Biochemist: The target is a putative PIN family toxin component of a toxin-antitoxin system from an Omnitrophica bacterium.

Target sequence: MKILFDANVIISGFVSQGYSFDVIKDAASKHEVYCTEYLLKETQKSLSTKFPLSREAINSIINTVKKQFIEGKTANTVEKISRDPKDDQILADAVTNDIDIIITGDKDLLELKNYKGIKIIMPKDYWKL

Starting minibinder: QRRRRSKSQAFFILIYRFLRRMKALQKAMKKFAEEFGNEEVVKIFEKLMKNAEKEFLEKIRKLDQ

The predicted pose of the binder on its target:
């Protein structure tokens, strides 16, 4: 299956040994985990605001994520679906890359449940796949 | 595919440990700055954080080889 994580799930997986780290690890071994330029930019922003890191350390982390996942494309055309343009970009990117599942903690995305055949689930629900 | 998975796990563990260490240093810096004053404590912990980053970058480079 083709899986896309939102940036907050990626960051949560790096800072806790809880469900997000185990989900990312298992998904990377069993499925096709995608990243997009937009997702990498959002992850970079989150790292810079949440951790006392140099530019070089952030770039090293982002390059590692980029190498370990499948790099897809960021959509150029974005439909307005939610109140948050960042959520609309994630949905557009998922469609553009033929993603099967979005894994997120965002309530606005989760309320959609399914978007154009794409399932939207919490990290803990990954184990039910 | 299996080769990529094994190396990917090692990279993610390094990132996980590094980010935990940086967060712990930041938390300790705030605690000690409250007890002993801000300026000198901040300089000490900033040096510790820079050293931790140097170590992390070296480990990433070695694993990449």
């Amino acid at each position: 299956m083709k899986i896309l994580f939102d940036a907050n799930v990626i960051i949560s997986g790096f800072v806790s040994q809880g469900y997000s780290f185990d989900v990312i690890k298992d998904a990377a071994s069993k499925h096709e985990v995608y990243c997009t330029e937009y997702l990498l930019k959002e992850t970079q922003k989150s790292l810079s605001t949440k951790f006392p890191l140099s530019r070089e350390a952030i770039n090293s982390i982002i390059n590692t994520v980029k190498k370990q996942f499948i790099e897809g494309k960021t959509a150029n055309t974005v439909e307005k679906i939610s109140r948050d343009p960042k959520d609309d970009q994630i949905l557009a990117d998922a469609v553009t890359n033929d993603i099967d599942i979005i894994i997120t903690g965002d309530k606005d995305l989760l309320e959609l449940k399914n978007y154009k055949g794409i399932k939207i689930i919490m990290p803990k629900d990954y184990w039910k796949l | 595919q299996r080769r990529r998975r094994s190396k990917s796990q090692a990279f993610f563990i390094l990132i996980y440990r590094f980010l935990r260490r940086m967060k712990a240093l930041q938390k300790a810096m705030k605690k000690f700055a409250e007890e002993f004053g801000n300026e000198e404590v901040v300089k000490i912990f900033e040096k510790l954080m820079k050293n931790a980053e140097k170590e992390f970058l070296e480990k990433i480079r070695k694993l990449d080889q």

Structural biologist: All the structures and binding effects here are predicted, not measured.

Biochemist: I'm thinking about Arg20→Thr with Met22→Trp in the binder's first helix. Arg20 grazes target Val15 and Gln17, and Met22 rests on target Pro52 and Leu53. Worth it?

Structural biologist: Not for binding; little change is expected, so the starting design remains the incumbent. Thr20 hardly reaches the target. Trp22 adds target Phe51, but binder Phe18, Leu19 and Gln26 lose contacts, perhaps cancelling any benefit.

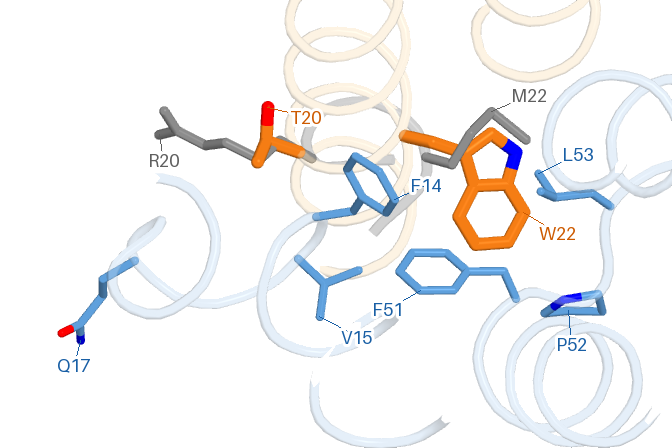
Binder Arg20→Thr and Met22→Trp near target Val15, Phe51, Pro52 and Leu53, with old side chains gray, new ones orange and target residues blue. Each close-up shows one of several predicted models, with close polar atoms joined by dashes; a bond that most other predictions lack is treated as absent in the text.

Biochemist: Can I order Phe18→Leu with Glu53→Gly without losing binding? Phe18 lies against target Leu53, Ala57 and Ile61. Glu53, in the second helix, hydrogen-bonds to target Ser54 and touches Ala57.

Structural biologist: No, predicted binding drops sharply, and no reliable complex emerges. Leucine offers less hydrophobic surface, while glycine removes the hydrogen-bonding side chain and may loosen the helix. Either could be responsible.

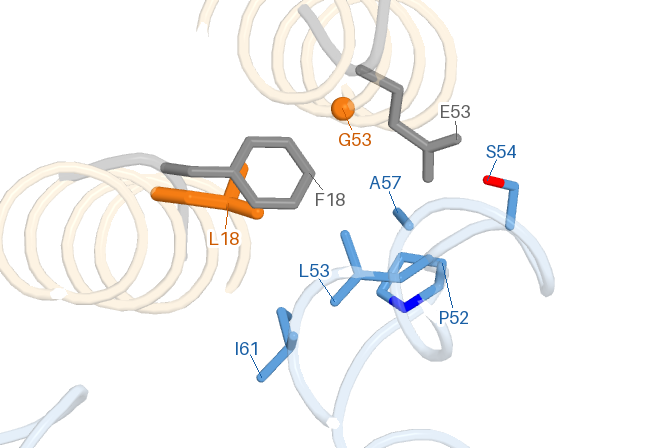
Binder Phe18→Leu and Glu53→Gly beside target Leu53, Ser54, Ala57 and Ile61.

Biochemist: Does Ile15→Met with Ile60→Glu disrupt association? Ile15 sits against target Phe14, Ile61 and Thr64; Ile60 just brushes target Ser60 and Thr64.

Structural biologist: Yes, severely, in the prediction, leaving the binder's placement uncertain. Flexible methionine may fit that patch less well than branched isoleucine, or glutamate may put a charge too near nonpolar surface.

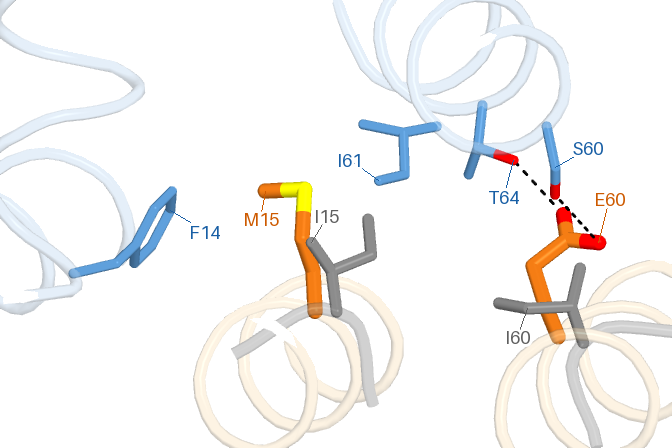
Binder Ile15→Met and Ile60→Glu near target Phe14, Ser60, Ile61 and Thr64.

Biochemist: How does Ile15→Phe with Leu19→Trp look? Leu19 nestles among target Phe14, Leu47, Phe51, Leu53 and Ile61, sharing Phe14 and Ile61 with binder Ile15.

Structural biologist: Very poor; computed binding deteriorates greatly, with no dependable docking. These residues lie a helical turn apart, and enlarging both probably overfills the hydrophobic pocket.

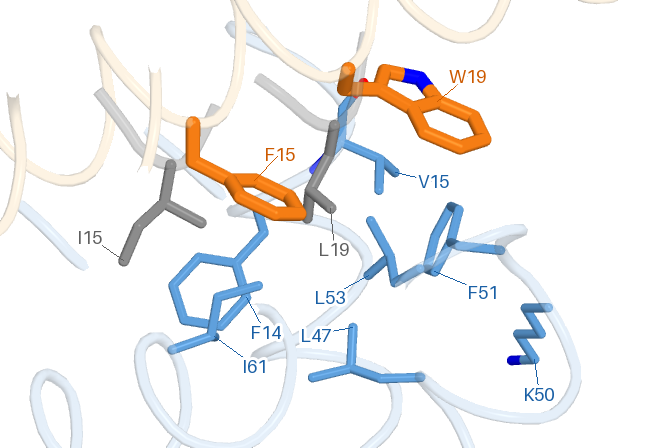
Binder Ile15→Phe and Leu19→Trp among target Phe14, Leu47, Phe51, Leu53 and Ile61.

Biochemist: Is Gln9→Asp with Leu19→Asn worth trying? Gln9 leans on target Lys25, and Leu19 fills that pocket.

Structural biologist: Probably not; binding is predicted to fall steeply, and the arrangement is unresolved. Asparagine is near leucine's size, but burying its amide without hydrogen-bond partners is costly. I suspect that, though Asp9 could contribute.

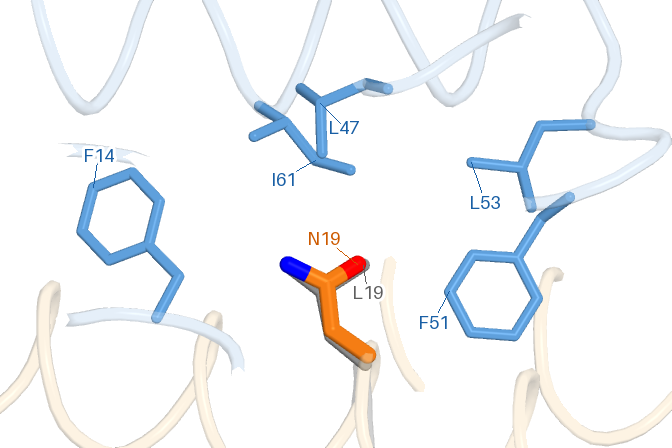
Binder Leu19→Asn among target Phe14, Leu47, Phe51, Leu53 and Ile61.

Biochemist: Could I safely order Gln26→Phe with Asp64→Ser? Gln26 touches target Pro52, and Asp64 forms a salt bridge with target Lys67.

Structural biologist: Yes, predicted binding holds about steady, though the incumbent stays. Phe26 still meets Pro52, but binder Met22 and Met49 lose it, and binder Lys23 loses its hydrogen bond to the target's Lys50 backbone. Ser64 makes no lasting contact, suggesting the salt bridge is dispensable.

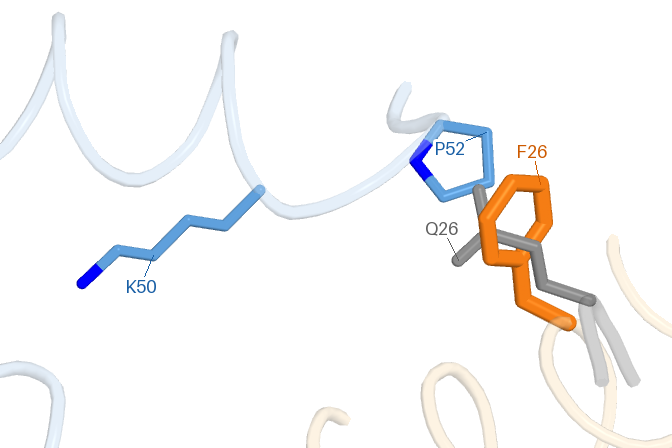
Binder Gln26→Phe near target Lys50 and Pro52.

Biochemist: Does Phe12→Lys with Ile60→Leu disturb association? Phe12 contacts target Phe14, Gln68 and Phe69, while Ile60 skims target Ser60 and Thr64.

Structural biologist: Yes, the modelled association weakens. Lys12 reaches target Phe14 and Phe21 but gives up Gln68 and Phe69, and binder Ser8, Gln9 and Leu19 lose some packing. Leu60 settles against Ser60. The likelier cause is replacing a ring with a charged chain in aromatic surroundings.

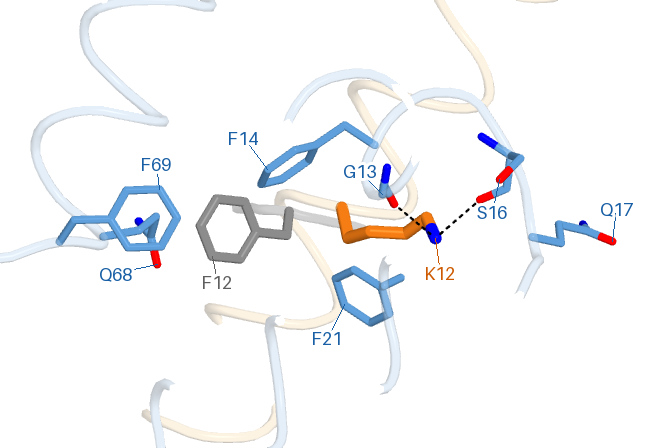
Binder Phe12→Lys near target Phe14, Phe21, Gln68 and Phe69.

Biochemist: How about Ser8→Thr with Ile13→Asp? Ser8 packs against target Gln68 and hydrogen-bonds to it, including through backbone. Ile13 only grazes target Phe21.

Structural biologist: Promising: predicted binding improves, and this becomes the incumbent. Thr8 keeps packing and hydrogen bonding with Gln68, minus the backbone bond. Asp13 remains peripheral, and binder Phe12 gains target Ile24. The helix may seat better, but the contacts don't show which mutation helps.

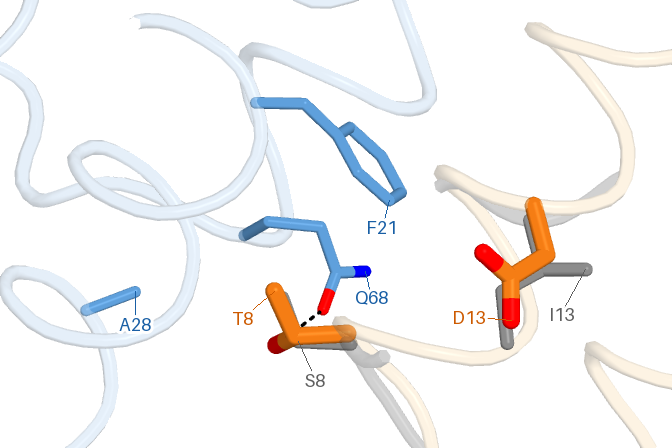
Binder Ser8→Thr and Ile13→Asp near target Phe21, Ala28 and Gln68.

Biochemist: On that design, is Asp13→Pro with Leu19→Tyr worthwhile? Asp13 brushes target Phe21, and Leu19 occupies the hydrophobic pocket.

Structural biologist: Probably not; a large loss of binding is predicted, without a trustworthy complex. Proline can break the helix, and tyrosine brings bulk and a hydroxyl into a site that seems to suit leucine.

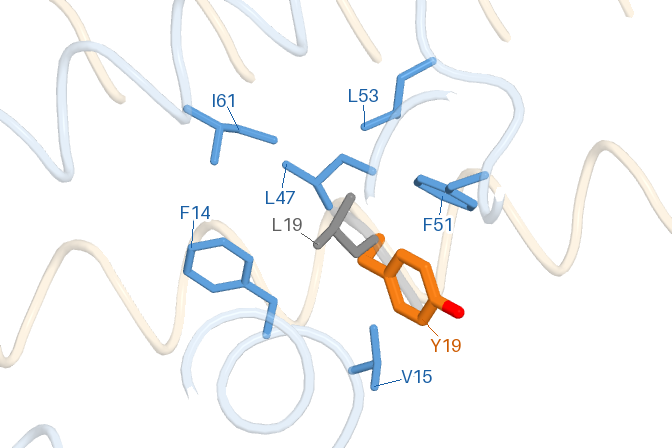
Binder Leu19→Tyr among target Phe14, Leu47, Phe51, Leu53 and Ile61.

Biochemist: Can I order Gln9→Phe with Met49→Tyr without sacrificing binding? Gln9 lies along target Lys25, and Met49, in the second helix, touches target Pro52.

Structural biologist: Yes, binding is expected to improve, so both mutations join the incumbent. The partners stay the same. Flat rings may cover lysine's hydrocarbon stem and the proline ring better, although I can't divide the credit.

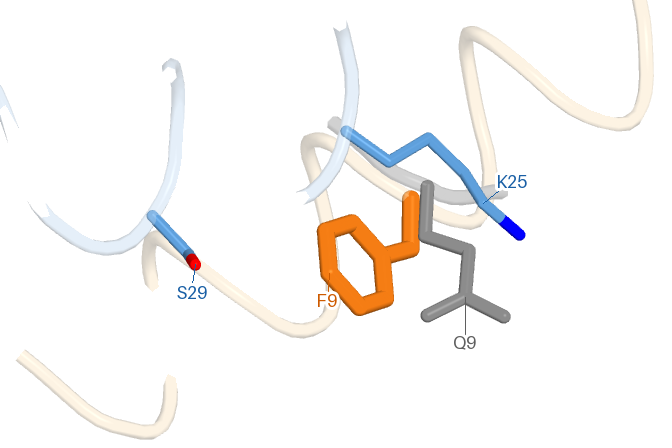
Binder Gln9→Phe near target Lys25 and Ser29.

Biochemist: Does Glu53→Gln with Phe56→Met disrupt association? Glu53 hydrogen-bonds to target Ser54 and touches Ala57; Phe56 rests on target Ile61.

Structural biologist: Yes, predicted association suffers. Gln53 keeps the Ser54 hydrogen bonds, and Met56 touches Ala57 and Ile61. However, binder Phe18 loses target Ala57, and binder Leu19 loses target Leu53 and Ile61. The Phe56 ring may support that central packing, or glutamate's charge may matter.

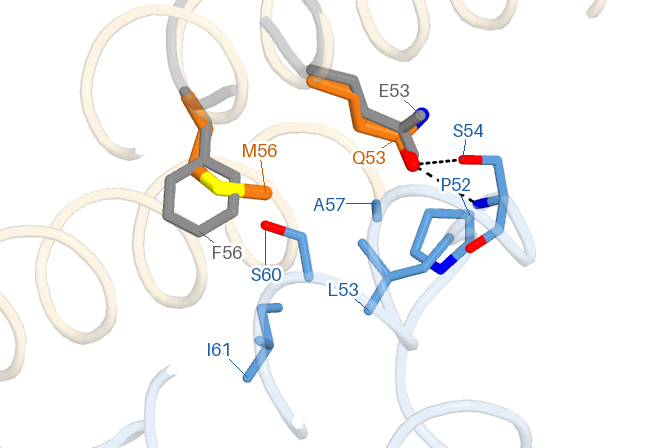
Binder Glu53→Gln and Phe56→Met near target Leu53, Ser54, Ala57 and Ile61.

Biochemist: How does Lys23→Glu with Tyr49→Glu look? Lys23 hydrogen-bonds to the target's Lys50 backbone and lies against Phe51, while Tyr49 covers target Pro52.

Structural biologist: Poor; modelled binding deteriorates. Both glutamates make only glancing contact, and binder Leu19 loses target Leu53. Glutamate probably can't replace lysine as a hydrogen-bond donor or tyrosine as a packing surface. A new salt bridge between binder Asp13 and target Lys25 doesn't compensate.

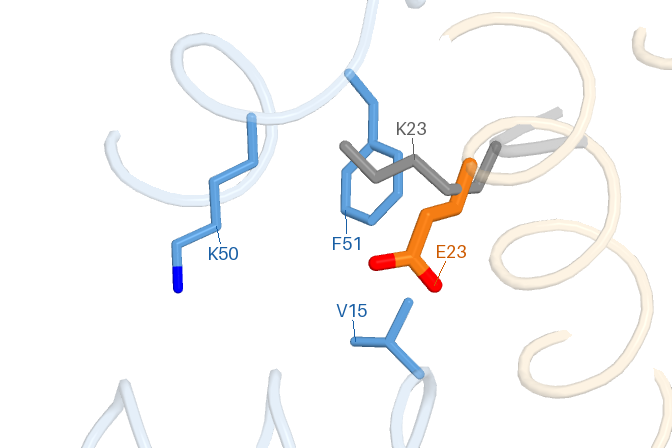
Binder Lys23→Glu near target Val15, Lys50 and Phe51.

Biochemist: I'm considering Tyr16→Phe with Gln26→Phe. Tyr16 contacts target Phe14, Gln17 and Phe21, and Gln26 meets target Pro52. Worth it?

Structural biologist: Probably not; binding is predicted to fall. Phe16 keeps the aromatic partners but loses Gln17. Phe26 stays on Pro52 and, as in its earlier round, the bond from binder Lys23 to target Lys50 disappears. That round was roughly neutral, so the missing hydroxyl at 16 may matter, though the backgrounds differ.

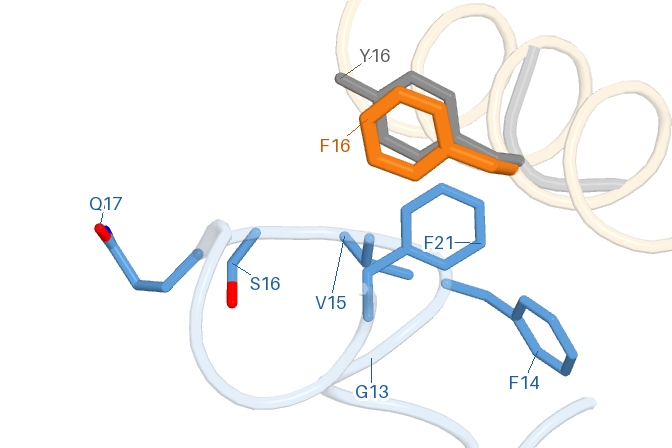
Binder Tyr16→Phe near target Phe14, Gln17 and Phe21.

Biochemist: Can I order Glu53→Ser with Asp64→Glu and keep binding? Glu53 engages target Ser54 and Ala57, and Asp64 pairs with target Lys67.

Structural biologist: No, binding likely drops, according to the prediction. Glu64 preserves the salt bridge, whereas Ser53 scarcely reaches either partner. Serine is probably too short to make glutamate's hydrogen bonds.

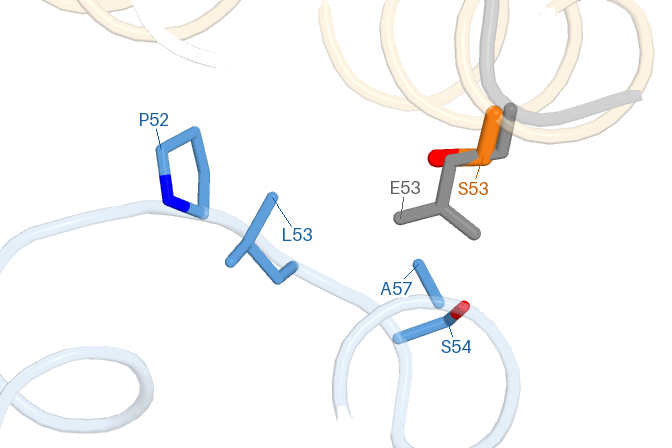
Binder Glu53→Ser near target Ser54 and Ala57.

Biochemist: Does Tyr16→Arg with Phe18→Tyr disrupt association? Tyr16 sits against target Phe14, Gln17 and Phe21, and Phe18 against target Leu53, Ala57 and Ile61.

Structural biologist: No, stronger association is predicted, making this the incumbent. Arg16 keeps Phe14 and Phe21, possibly through cation–π attraction, and Tyr18 keeps its predecessor's partners. Binder Arg20 gains a hydrogen bond to the target's Val15 backbone. That may offset changes at binder Glu53, which loses its packing and backbone bond with Ser54 and approaches the like-charged target Glu56. Neither mutation can be credited alone.

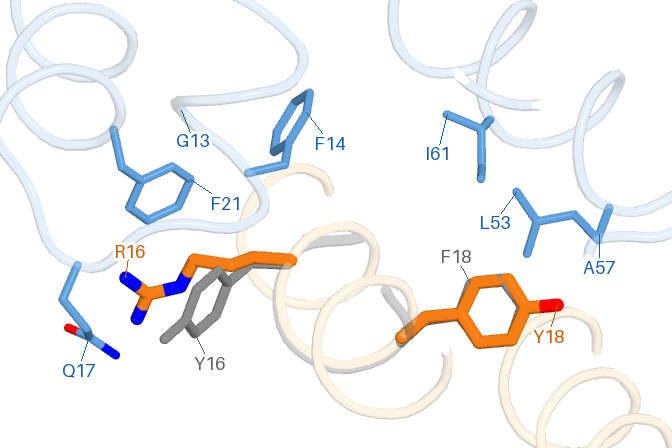
Binder Tyr16→Arg and Phe18→Tyr near target Phe14, Phe21, Leu53, Ala57 and Ile61.

Biochemist: How does Glu53→Lys with Phe56→Tyr look? Glu53 still hydrogen-bonds to target Ser54 and touches Ala57, close to Glu56. Phe56 contacts target Ile61.

Structural biologist: Very poor; predicted binding falls drastically, with no convincing placement. Although lysine might attract Glu56, it cannot accept a hydrogen bond from Ser54. Tyrosine's hydroxyl may also intrude on hydrophobic packing.

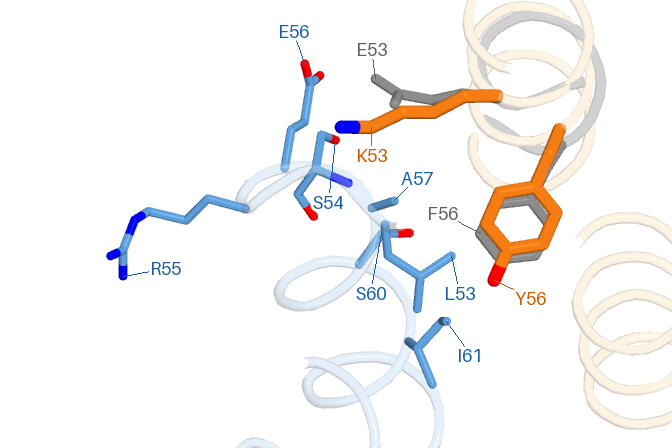
Binder Glu53→Lys and Phe56→Tyr, laid onto the earlier design's pose, near target Ser54, Glu56, Ala57 and Ile61.

Biochemist: Is Met22→Ile with Gln26→Met worth it? Both present residues touch target Pro52, and Met22 also meets target Leu53.

Structural biologist: Not for binding; essentially no change is expected, and the incumbent stands. Both replacements keep those contacts and add target Phe51, while binder Leu19 and Lys23 lose it. The packing seems merely redistributed.

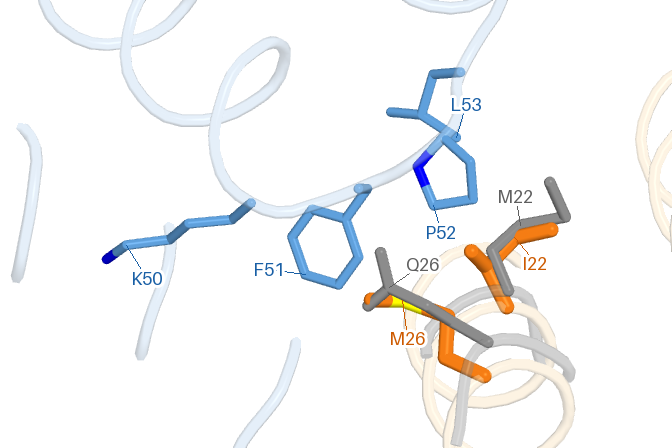
Binder Met22→Ile and Gln26→Met near target Phe51, Pro52 and Leu53.

Biochemist: Can I order Arg5→Gln with Ile15→Val without losing binding? Arg5 now has no persistent target contact, and Ile15 sits against target Phe14, Ile61 and Thr64.

Structural biologist: No, computed binding declines. Gln5 picks up target Ser29 and Val15 keeps isoleucine's partners, but binder Phe12 loses target Ile24. The smaller valine may fill its space less completely, though the contacts don't settle the cause.

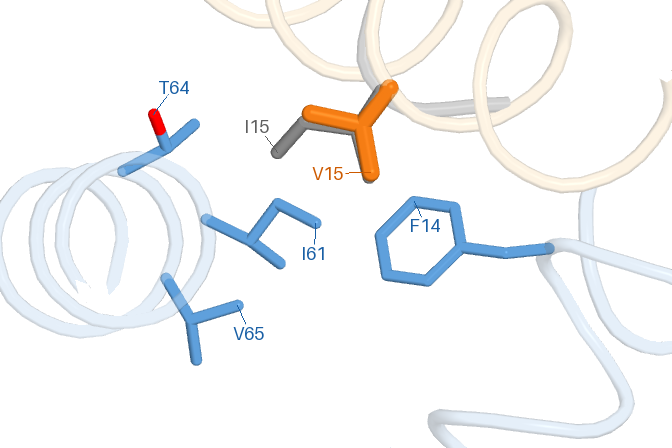
Binder Ile15→Val near target Phe14, Ile61 and Thr64.

Biochemist: Which design comes out best overall?

Structural biologist: The one carrying Ser8→Thr, Gln9→Phe, Ile13→Asp, Tyr16→Arg, Phe18→Tyr and Met49→Tyr. It is predicted to bind far better than the start, with a confidently modelled interface.

Final sequence: QRRRRSKTFAFFDLIRRYLRRMKALQKAMKKFAEEFGNEEVVKIFEKLYKNAEKEFLEKIRKLDQ

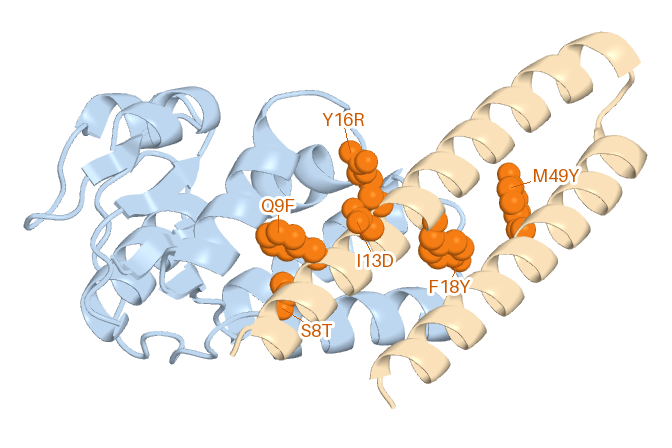
The whole final complex, with the target pale blue, the binder pale orange and side chains that differ from the start as orange spheres.

Biochemist: So what does this target want from a binder?

Structural biologist: The predictions favor a closely fitted hydrophobic face on the first helix. Keep binder Phe12, Ile15 and Leu19 against the patch around target Phe14 and Ile61, with an aromatic at 18 and Phe56 alongside from the second helix. Binder Phe11 also contacts target Thr64 and Gln68, though it was never varied.

Around that core, they favor Thr8 at target Gln68, Arg16 against target Phe14 and Phe21, and rings at 9 and 49 over target Lys25 and Pro52. Lys23 and Glu53 supply hydrogen bonds to target Lys50 and Ser54. Binder positions 22, 26 and 64 appear more forgiving.

They disfavor resizing 15, bulky or polar residues at 19, lysine at 12, replacing Glu53 or Phe56, acids at 23 and 49, and proline or glycine within the helices. Every mutation came paired with another, so these single-position preferences remain inferences.